# Mutations in a minibinder designed against bacterial glutaminase

The starting design was a 67-residue minibinder directed at a bacterial glutaminase.

Target sequence: MKCGVLALQGCINPHLRLLSAIGVNAIKVRDINELKQCDRLIIPGGESTTMLTLLKKVSLFEALREFCLTKPVWGICAGAILLAKEVRNPSQESLAVMNIAATRNYYGCQLDSFKALVTLKEPELQTKVSFIRAPALKPLSAEVRTLASHNGLGVHYREGNLMASAFHIELGDETALHRYFMSI

Starting design: NVFDLFSDDEIDDARWFVKQVLEDIPNLTPAEIERHARKFLQSSLIGSDVTLESMVRLFRELIAELR

Predicted structure:
Amino acid sequence: MKCGVLALQGCINPHLRLLSAIGVNAIKVRDINELKQCDRLIIPGGESTTMLTLLKKVSLFEALREFCLTKPVWGICAGAILLAKEVRNPSQESLAVMNIAATRNYYGCQLDSFKALVTLKEPELQTKVSFIRAPALKPLSAEVRTLASHNGLGVHYREGNLMASAFHIELGDETALHRYFMSI
Amino acid sequence: NVFDLFSDDEIDDARWFVKQVLEDIPNLTPAEIERHARKFLQSSLIGSDVTLESMVRLFRELIAELR
Repeated sequence: MKCGVLALQGCINPHLRLLSAIGVNAIKVRDINELKQCDRLIIPGGESTTMLTLLKKVSLFEALREFCLTKPVWGICAGAILLAKEVRNPSQESLAVMNIAATRNYYGCQLDSFKALVTLKEPELQTKVSFIRAPALKPLSAEVRTLASHNGLGVHYREGNLMASAFHIELGDETALHRYFMSI
Repeated sequence: NVFDLFSDDEIDDARWFVKQVLEDIPNLTPAEIERHARKFLQSSLIGSDVTLESMVRLFRELIAELR
């Protein structure tokens, strides 16, 4: 079984590069047969409305929701929005599998993008990450663990097998979080 | 040649996306081509030096190839 990266739209190749750097040859996932070859999945950043439309067009939406119930899945930026139980500003349908609320376009009122140093709790690491029109993420359940914060706001969460990040770590060379994801 | 501006993986991803678009909109107008190219560039090539103009040209070439 393999690590997959959902390859419908978005920032796919940086994840493949970092996974390759740690000895993991992930596959691009665009249909059910490719999803079935995977034991975990990364949902990259990109445009969440476009990804949702494509998931339905290729008849992958329900299979992906079921996958998230039992398998490790990591959503980055738009991918975190797709995992969220509640999506706001504006409201949008999602896989609704993770007990987080996502507010879309949260940083659009301030800056389109910025870089920041964040301290991760698992793994223990301080690293520079990019916020690119990032959502605000809030926990909806005590079972959601906050694994990184920036300026007093949680930006990286885990609930069971699910992980969600508001930021992009894949645009640099840091592999530790990808290694951590492979250990879940 | 516009293809020289992109890696093989970028071209393959763009070809797949264009194929999805052609299924729904077989007779794309220039404005529709630009709209789809903009969506693809905005999200798929973060950190690239690729311009919207070159992405529109890539989409036009891929549409011609697939028809």

All structures and binding effects described here were computed rather than measured, and experiments might give different results.

The binder engaged the target through two helices. On helix 1, W16, F17 and Q20 gathered around target L54, with W16 also reaching target L8, R30 and V58. Acidic residues flanked this cluster: D13 formed salt bridges with target K28 and R30, and E23 and D24 with target K57. On helix 2, S43 and S44 hydrogen-bonded to the target loop spanning Q9 to C11. Each trial was built on and compared with the best design so far, termed the template.

## Trial 1: F17→V

Incorporating F17→V was predicted to boost affinity. The phenylalanine on helix 1 had packed against target L54, whereas the smaller valine only grazed target L8. Elsewhere, binder D12 gained a salt bridge to target K28, D13 a hydrogen bond to target N13, and K39 packing against target E47. These additions may have outweighed the lost hydrophobic contact. The variant became the template.

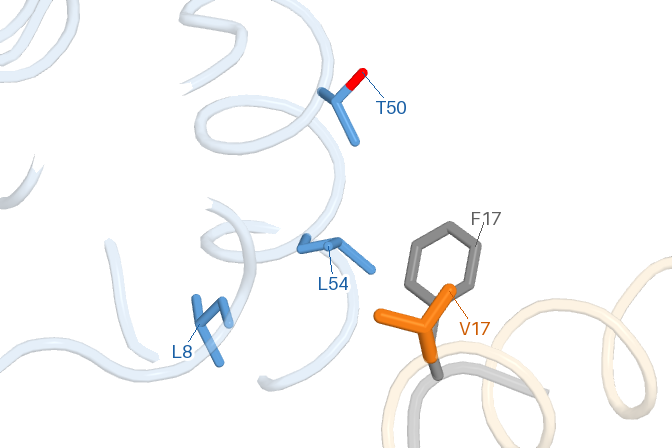
F17→V near target L8, T50 and L54, with the old side chain in gray, the new one in orange and target residues in blue. Here and below, any dashes link polar atoms that lie close in one sampled model; the text follows the consensus of the predictions, so the two can differ.

## Trial 2: W16→L and S43→N

For the W16→L, S43→N variant, predicted binding deteriorated sharply, and no reliable complex emerged. W16 had lain against target L8, R30 and V58, while S43 had hydrogen-bonded to target Q9 and C11 and sat against G46. Leucine offers less surface than tryptophan, and asparagine needs more room than serine, so either could have been responsible.

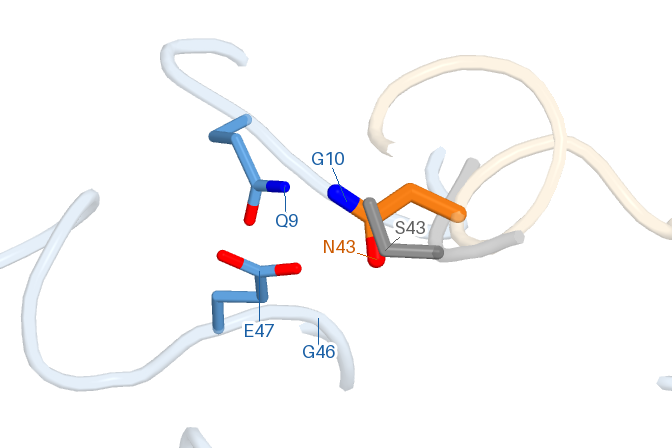
S43→N, superposed on the earlier design's pose, with target Q9, G10, G46 and E47.

## Trial 3: Q20→L

The predicted binding outlook for Q20→L was negative. Leucine kept the helix 1 contact with target L54 and packed against target K57, but a backbone hydrogen bond with K57 disappeared. Binder K39 gained packing against target T50. A polar side chain may be better suited to this position beside a charged lysine. Q20 was retained.

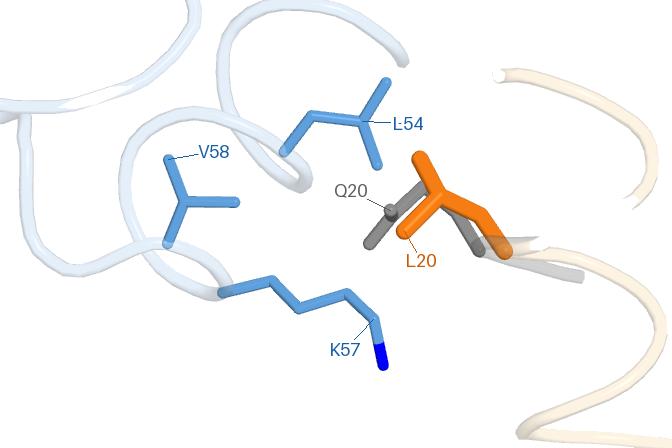
Q20→L beside target L54, K57 and V58.

## Trial 4: E10→R and E23→R

Once E10→R and E23→R were made, the modelled interaction was severely undermined, leaving no dependable binding geometry. E10 had only brushed target N13, but E23 had formed a salt bridge with target K57. Both mutations reversed a charge on helix 1, which faced target K28, R30 and K57, making repulsion a plausible cause.

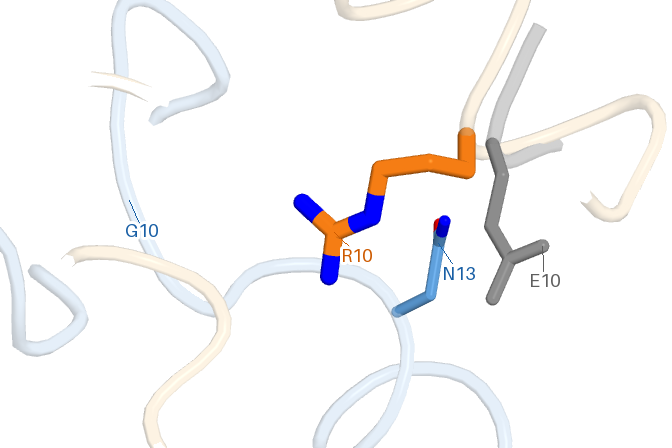
E10→R near target G10 and N13.

## Trial 5: K39→I and S44→R

Swapping in K39→I and S44→R gave a much weaker predicted binder. On helix 2, isoleucine packed against target T50 but lost the lysine's hydrogen bond to it and its contact with target E47. Arginine still touched target G10 and reached Q9, but bonded to the backbone of target L8 instead of G10. Binder Q20 also lost its backbone bond with target K57. The long arginine may have fitted this loop poorly, although its effect was not isolated.

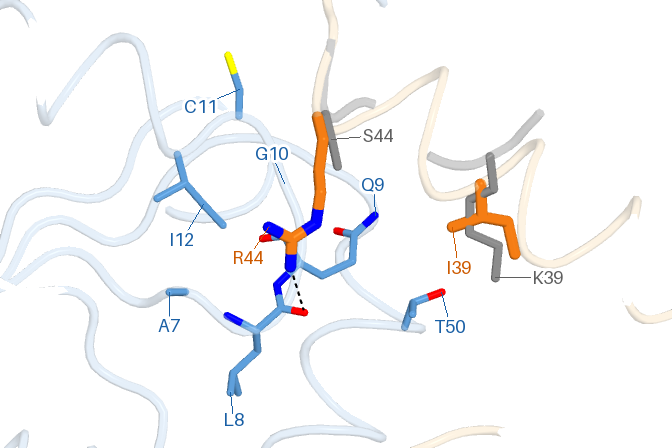
S44→R and K39→I with target residues A7 to I12 and T50.

## Trial 6: E10→D and S44→N

Incorporating E10→D and S44→N raised the predicted affinity. The shorter aspartate turned a marginal contact with target N13 into a hydrogen bond while keeping the negative charge. Asparagine preserved the serine's packing and hydrogen bond at target G10. Binder Q20 lost its backbone bond with target K57, suggesting that this bond was dispensable. The N13 contact may explain the gain, but neither mutation was tested alone. Both entered the template.

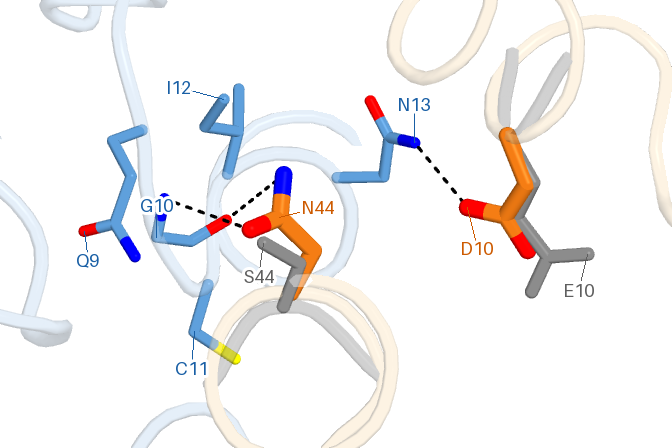
S44→N and E10→D along target residues Q9 to N13.

## Trial 7: I46→Y

With I46→Y, computed binding to the target deteriorated greatly. In the loop after helix 2, isoleucine had packed against target C11, I132 and L171, whereas tyrosine made no persistent contact. Binder L45 instead met target C11, I132 and H168, while K39 lost its packing on target E47 and N44 its hold on target G10. The aromatic ring was probably too bulky for the site and displaced the surrounding segment.

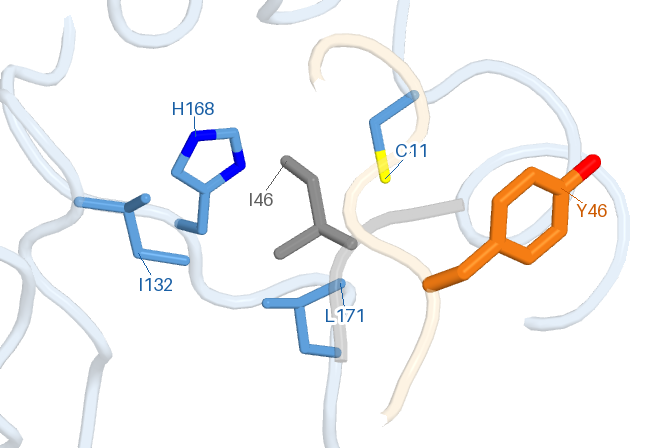
I46→Y with target C11, I132, H168 and L171.

## Trial 8: D12→A and N44→D

The computed outlook for D12→A with N44→D was strongly negative. Alanine gave up the salt bridges from D12 to target K28 and R30. Aspartate kept the asparagine's contacts with target G10, but placed a charge against the backbone. Binder W16 lost target L54, and Q20 exchanged packing for hydrogen bonds at target K57. The missing salt bridges were the most visible explanation, though the new charge may have contributed.

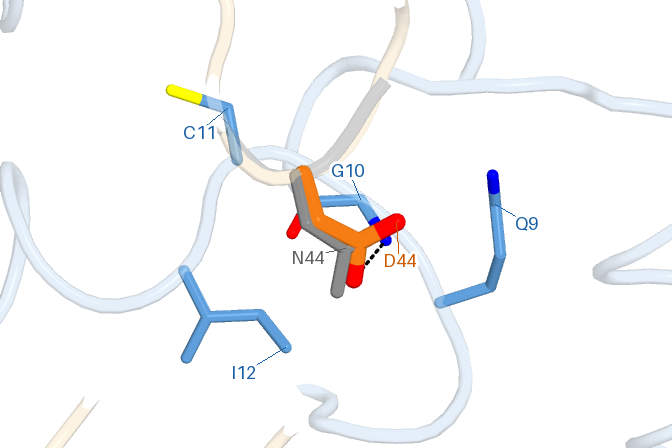
N44→D beside target Q9, G10, C11 and I12.

## Trial 9: W16→L and I46→L

Once W16→L and I46→L were introduced, predicted binding was far weaker and the binder could not be placed reliably. The mutations altered both hydrophobic anchors, W16 against target L8, R30 and L54, and I46 against target C11, I132 and L171. The resemblance to trial 2 cast suspicion on W16→L, although leucine's different branching could also have mattered at position 46.

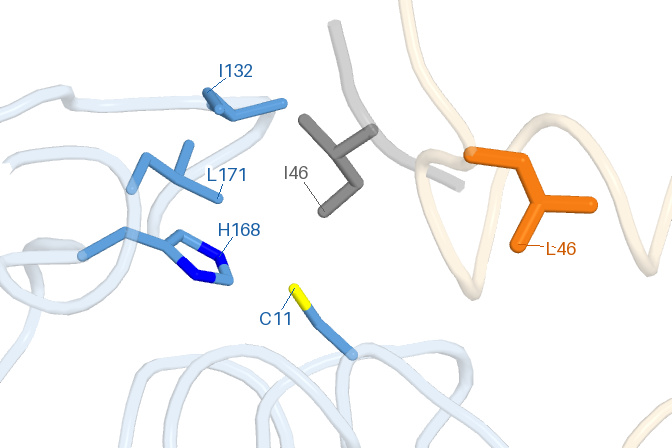
I46→L, superposed on the earlier design's pose, with target C11, I132, H168 and L171.

## Trial 10: D13→Y and K39→R

Swapping in D13→Y and K39→R produced a far poorer binder in the predictions, with no well-defined complex. D13 had hydrogen-bonded to target N13 and paired with target K28 and R30, while K39 had rested on target E47 and T50. Arginine conserved the lysine's charge, so replacing a small acid with a bulky neutral ring seemed the likelier cause.

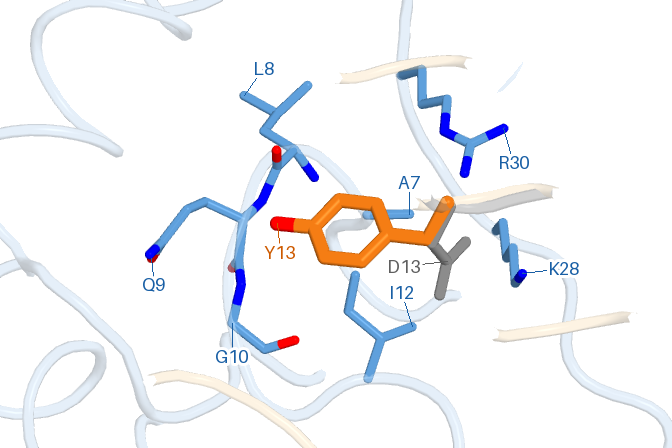
D13→Y, superposed on the earlier design's pose, near target L8, I12, K28 and R30.

## Trial 11: D13→E and K39→Y

Incorporating D13→E and K39→Y was predicted to reduce affinity substantially. Glutamate kept the salt bridges to target K28 and R30 but lost the hydrogen bond to target N13. Tyrosine retained packing on target E47 and T50, adding contact with Q9 and a hydrogen bond to T50. However, binder D12 lost target R30, and W16 and Q20 lost target L54. Either larger side chain may have shifted helix 1.

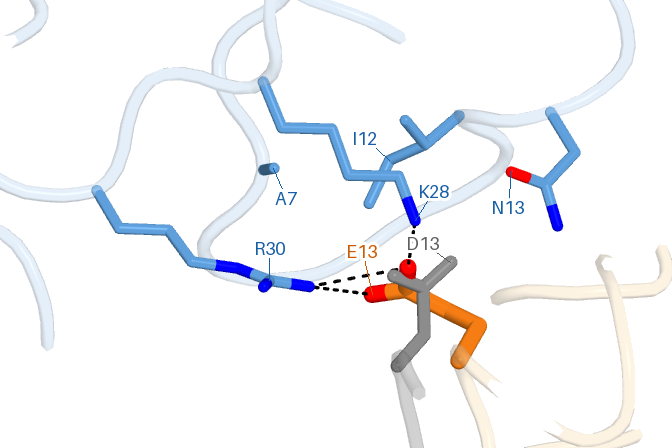
D13→E among target A7, I12, N13, K28 and R30.

## Trial 12: D13→Y and S43→H

For the D13→Y, S43→H variant, expected binding fell steeply, and the complex was too uncertain to interpret. Tyrosine again removed the charge facing target K28 and R30. Histidine introduced a ring where serine had fitted against target Q9, C11 and G46. Crowding at either position was plausible.

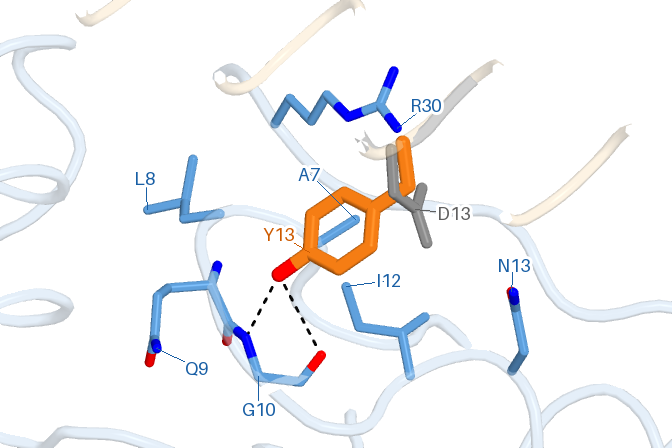
D13→Y near target L8, I12, N13 and R30.

## Trial 13: K39→R and N44→S

The predicted outlook for K39→R with N44→S was neutral. Arginine formed a salt bridge with target E47 but gave up packing on target T50. Serine kept the hydrogen bond to the backbone of target G10, with less packing. Both seemed tolerable, which pointed further to D13→Y as the problem in trial 10. The template was unchanged.

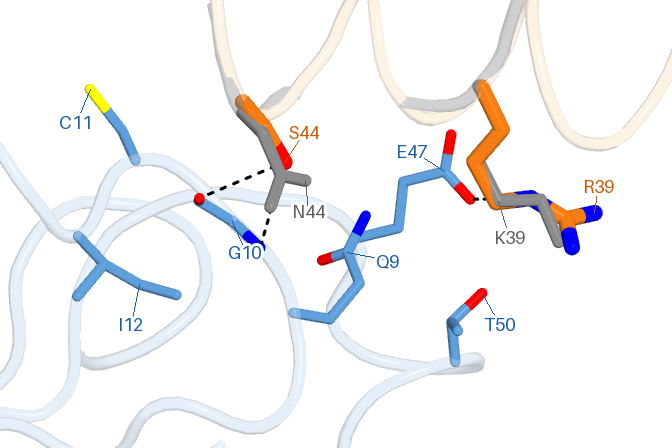
K39→R and N44→S with target residues Q9 to I12, E47 and T50.

## Trial 14: V17→F and Q42→E

Once V17→F and Q42→E were made, the modelled interaction was strengthened. The restored phenylalanine packed against target L54 again, and binder D9 gained a backbone hydrogen bond with target K28. On helix 2, glutamate only skimmed target R133, losing the backbone hydrogen bond made at Q42, though its charge may have complemented the arginine. Because removing F17 had been favorable in trial 1, the contacts did not clearly explain this gain. Both mutations were carried forward.

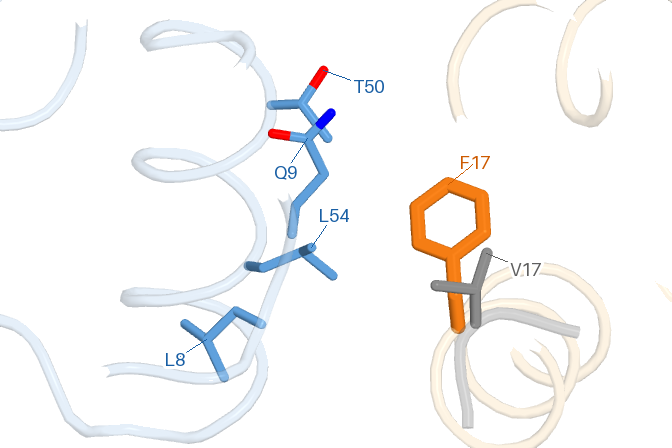
V17→F with target L8, Q9, T50 and L54.

## Trial 15: W16→Y and E23→Y

Swapping in W16→Y and E23→Y left the binder much weaker by prediction. Y16 kept target L8 and R30 but did not reach L54 or V58. Y23 replaced the salt bridge to target K57 with packing. Binder F17 moved from target L54 to Q9, and Q20 traded packing on target K57 for a backbone hydrogen bond. Reduced hydrophobic coverage and the lost charge pair could each have contributed.

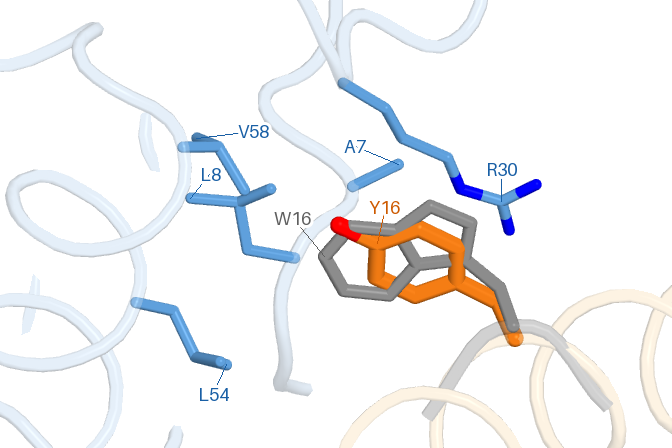
W16→Y with target A7, L8, R30, L54 and V58.

## Trial 16: D12→E and F17→I

Incorporating D12→E and F17→I had little effect on predicted affinity. Glutamate maintained the salt bridges to target K28 and R30. Isoleucine only lightly touched target L8 and L54, and binder D9 lost its backbone bond with K28. Charge appeared to matter more than length at position 12, and position 17 again accepted a smaller hydrophobic residue. The template was kept.

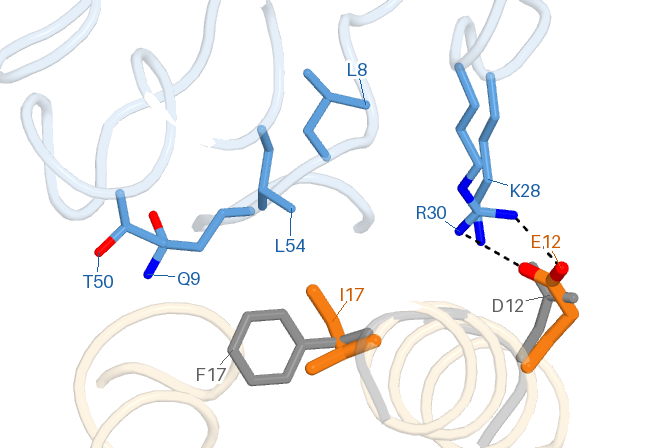
D12→E and F17→I with target L8, Q9, K28, R30, T50 and L54.

## Trial 17: K39→G

For the K39→G variant, predicted binding remained essentially unchanged. Glycine lost the hydrogen bond to target T50 and made only faint contact with target Q9 and E47, suggesting that the lysine side chain contributed little. The variant was not adopted.

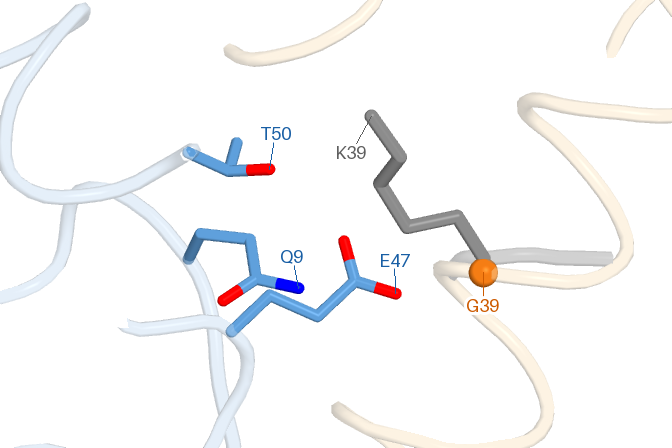
K39→G near target Q9, E47 and T50.

## The final design

The best design came from trial 14 and differed from the start by E10→D, Q42→E and S44→N. It was predicted to bind far better than the starting design, with a confidently modelled interface.

Final sequence: NVFDLFSDDDIDDARWFVKQVLEDIPNLTPAEIERHARKFLESNLIGSDVTLESMVRLFRELIAELR

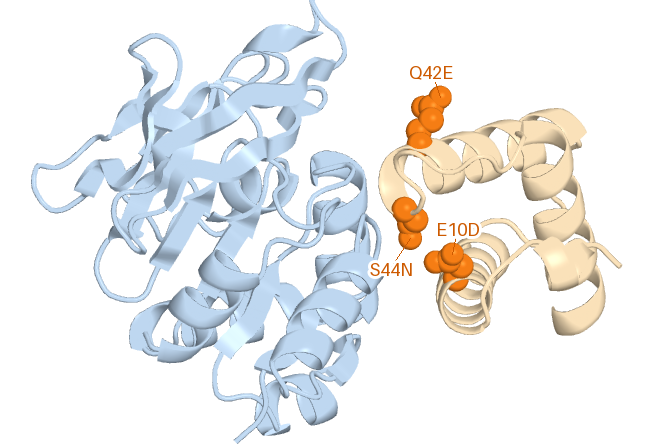
The final complex, with the target in pale blue, the binder in pale orange and side chains that differ from the start as orange spheres.

## What this target favors in a binder

The predictions favored two hydrophobic anchors: W16 across target L8, R30, L54 and V58, and I46 against target C11, I132 and L171. They also favored an acidic helix 1, with D10 at target N13, an acid at position 12 and aspartate at 13 facing target K28 and R30, and E23 and D24 facing target K57. Small polar residues suited the target's Q9 to C11 loop, namely serine at binder position 43 and asparagine or serine at 44.

Binder position 17 accepted phenylalanine, valine or isoleucine, and position 39 accepted lysine, arginine or glycine. The clearest mutations to avoid were tyrosine at 46 and leucine at 20, each unfavorable on its own. The predictions also disfavored shrinking W16, removing or reversing the helix 1 charges, enlarging residues 13 or 43, and charging residue 44, although that evidence came only from paired mutations.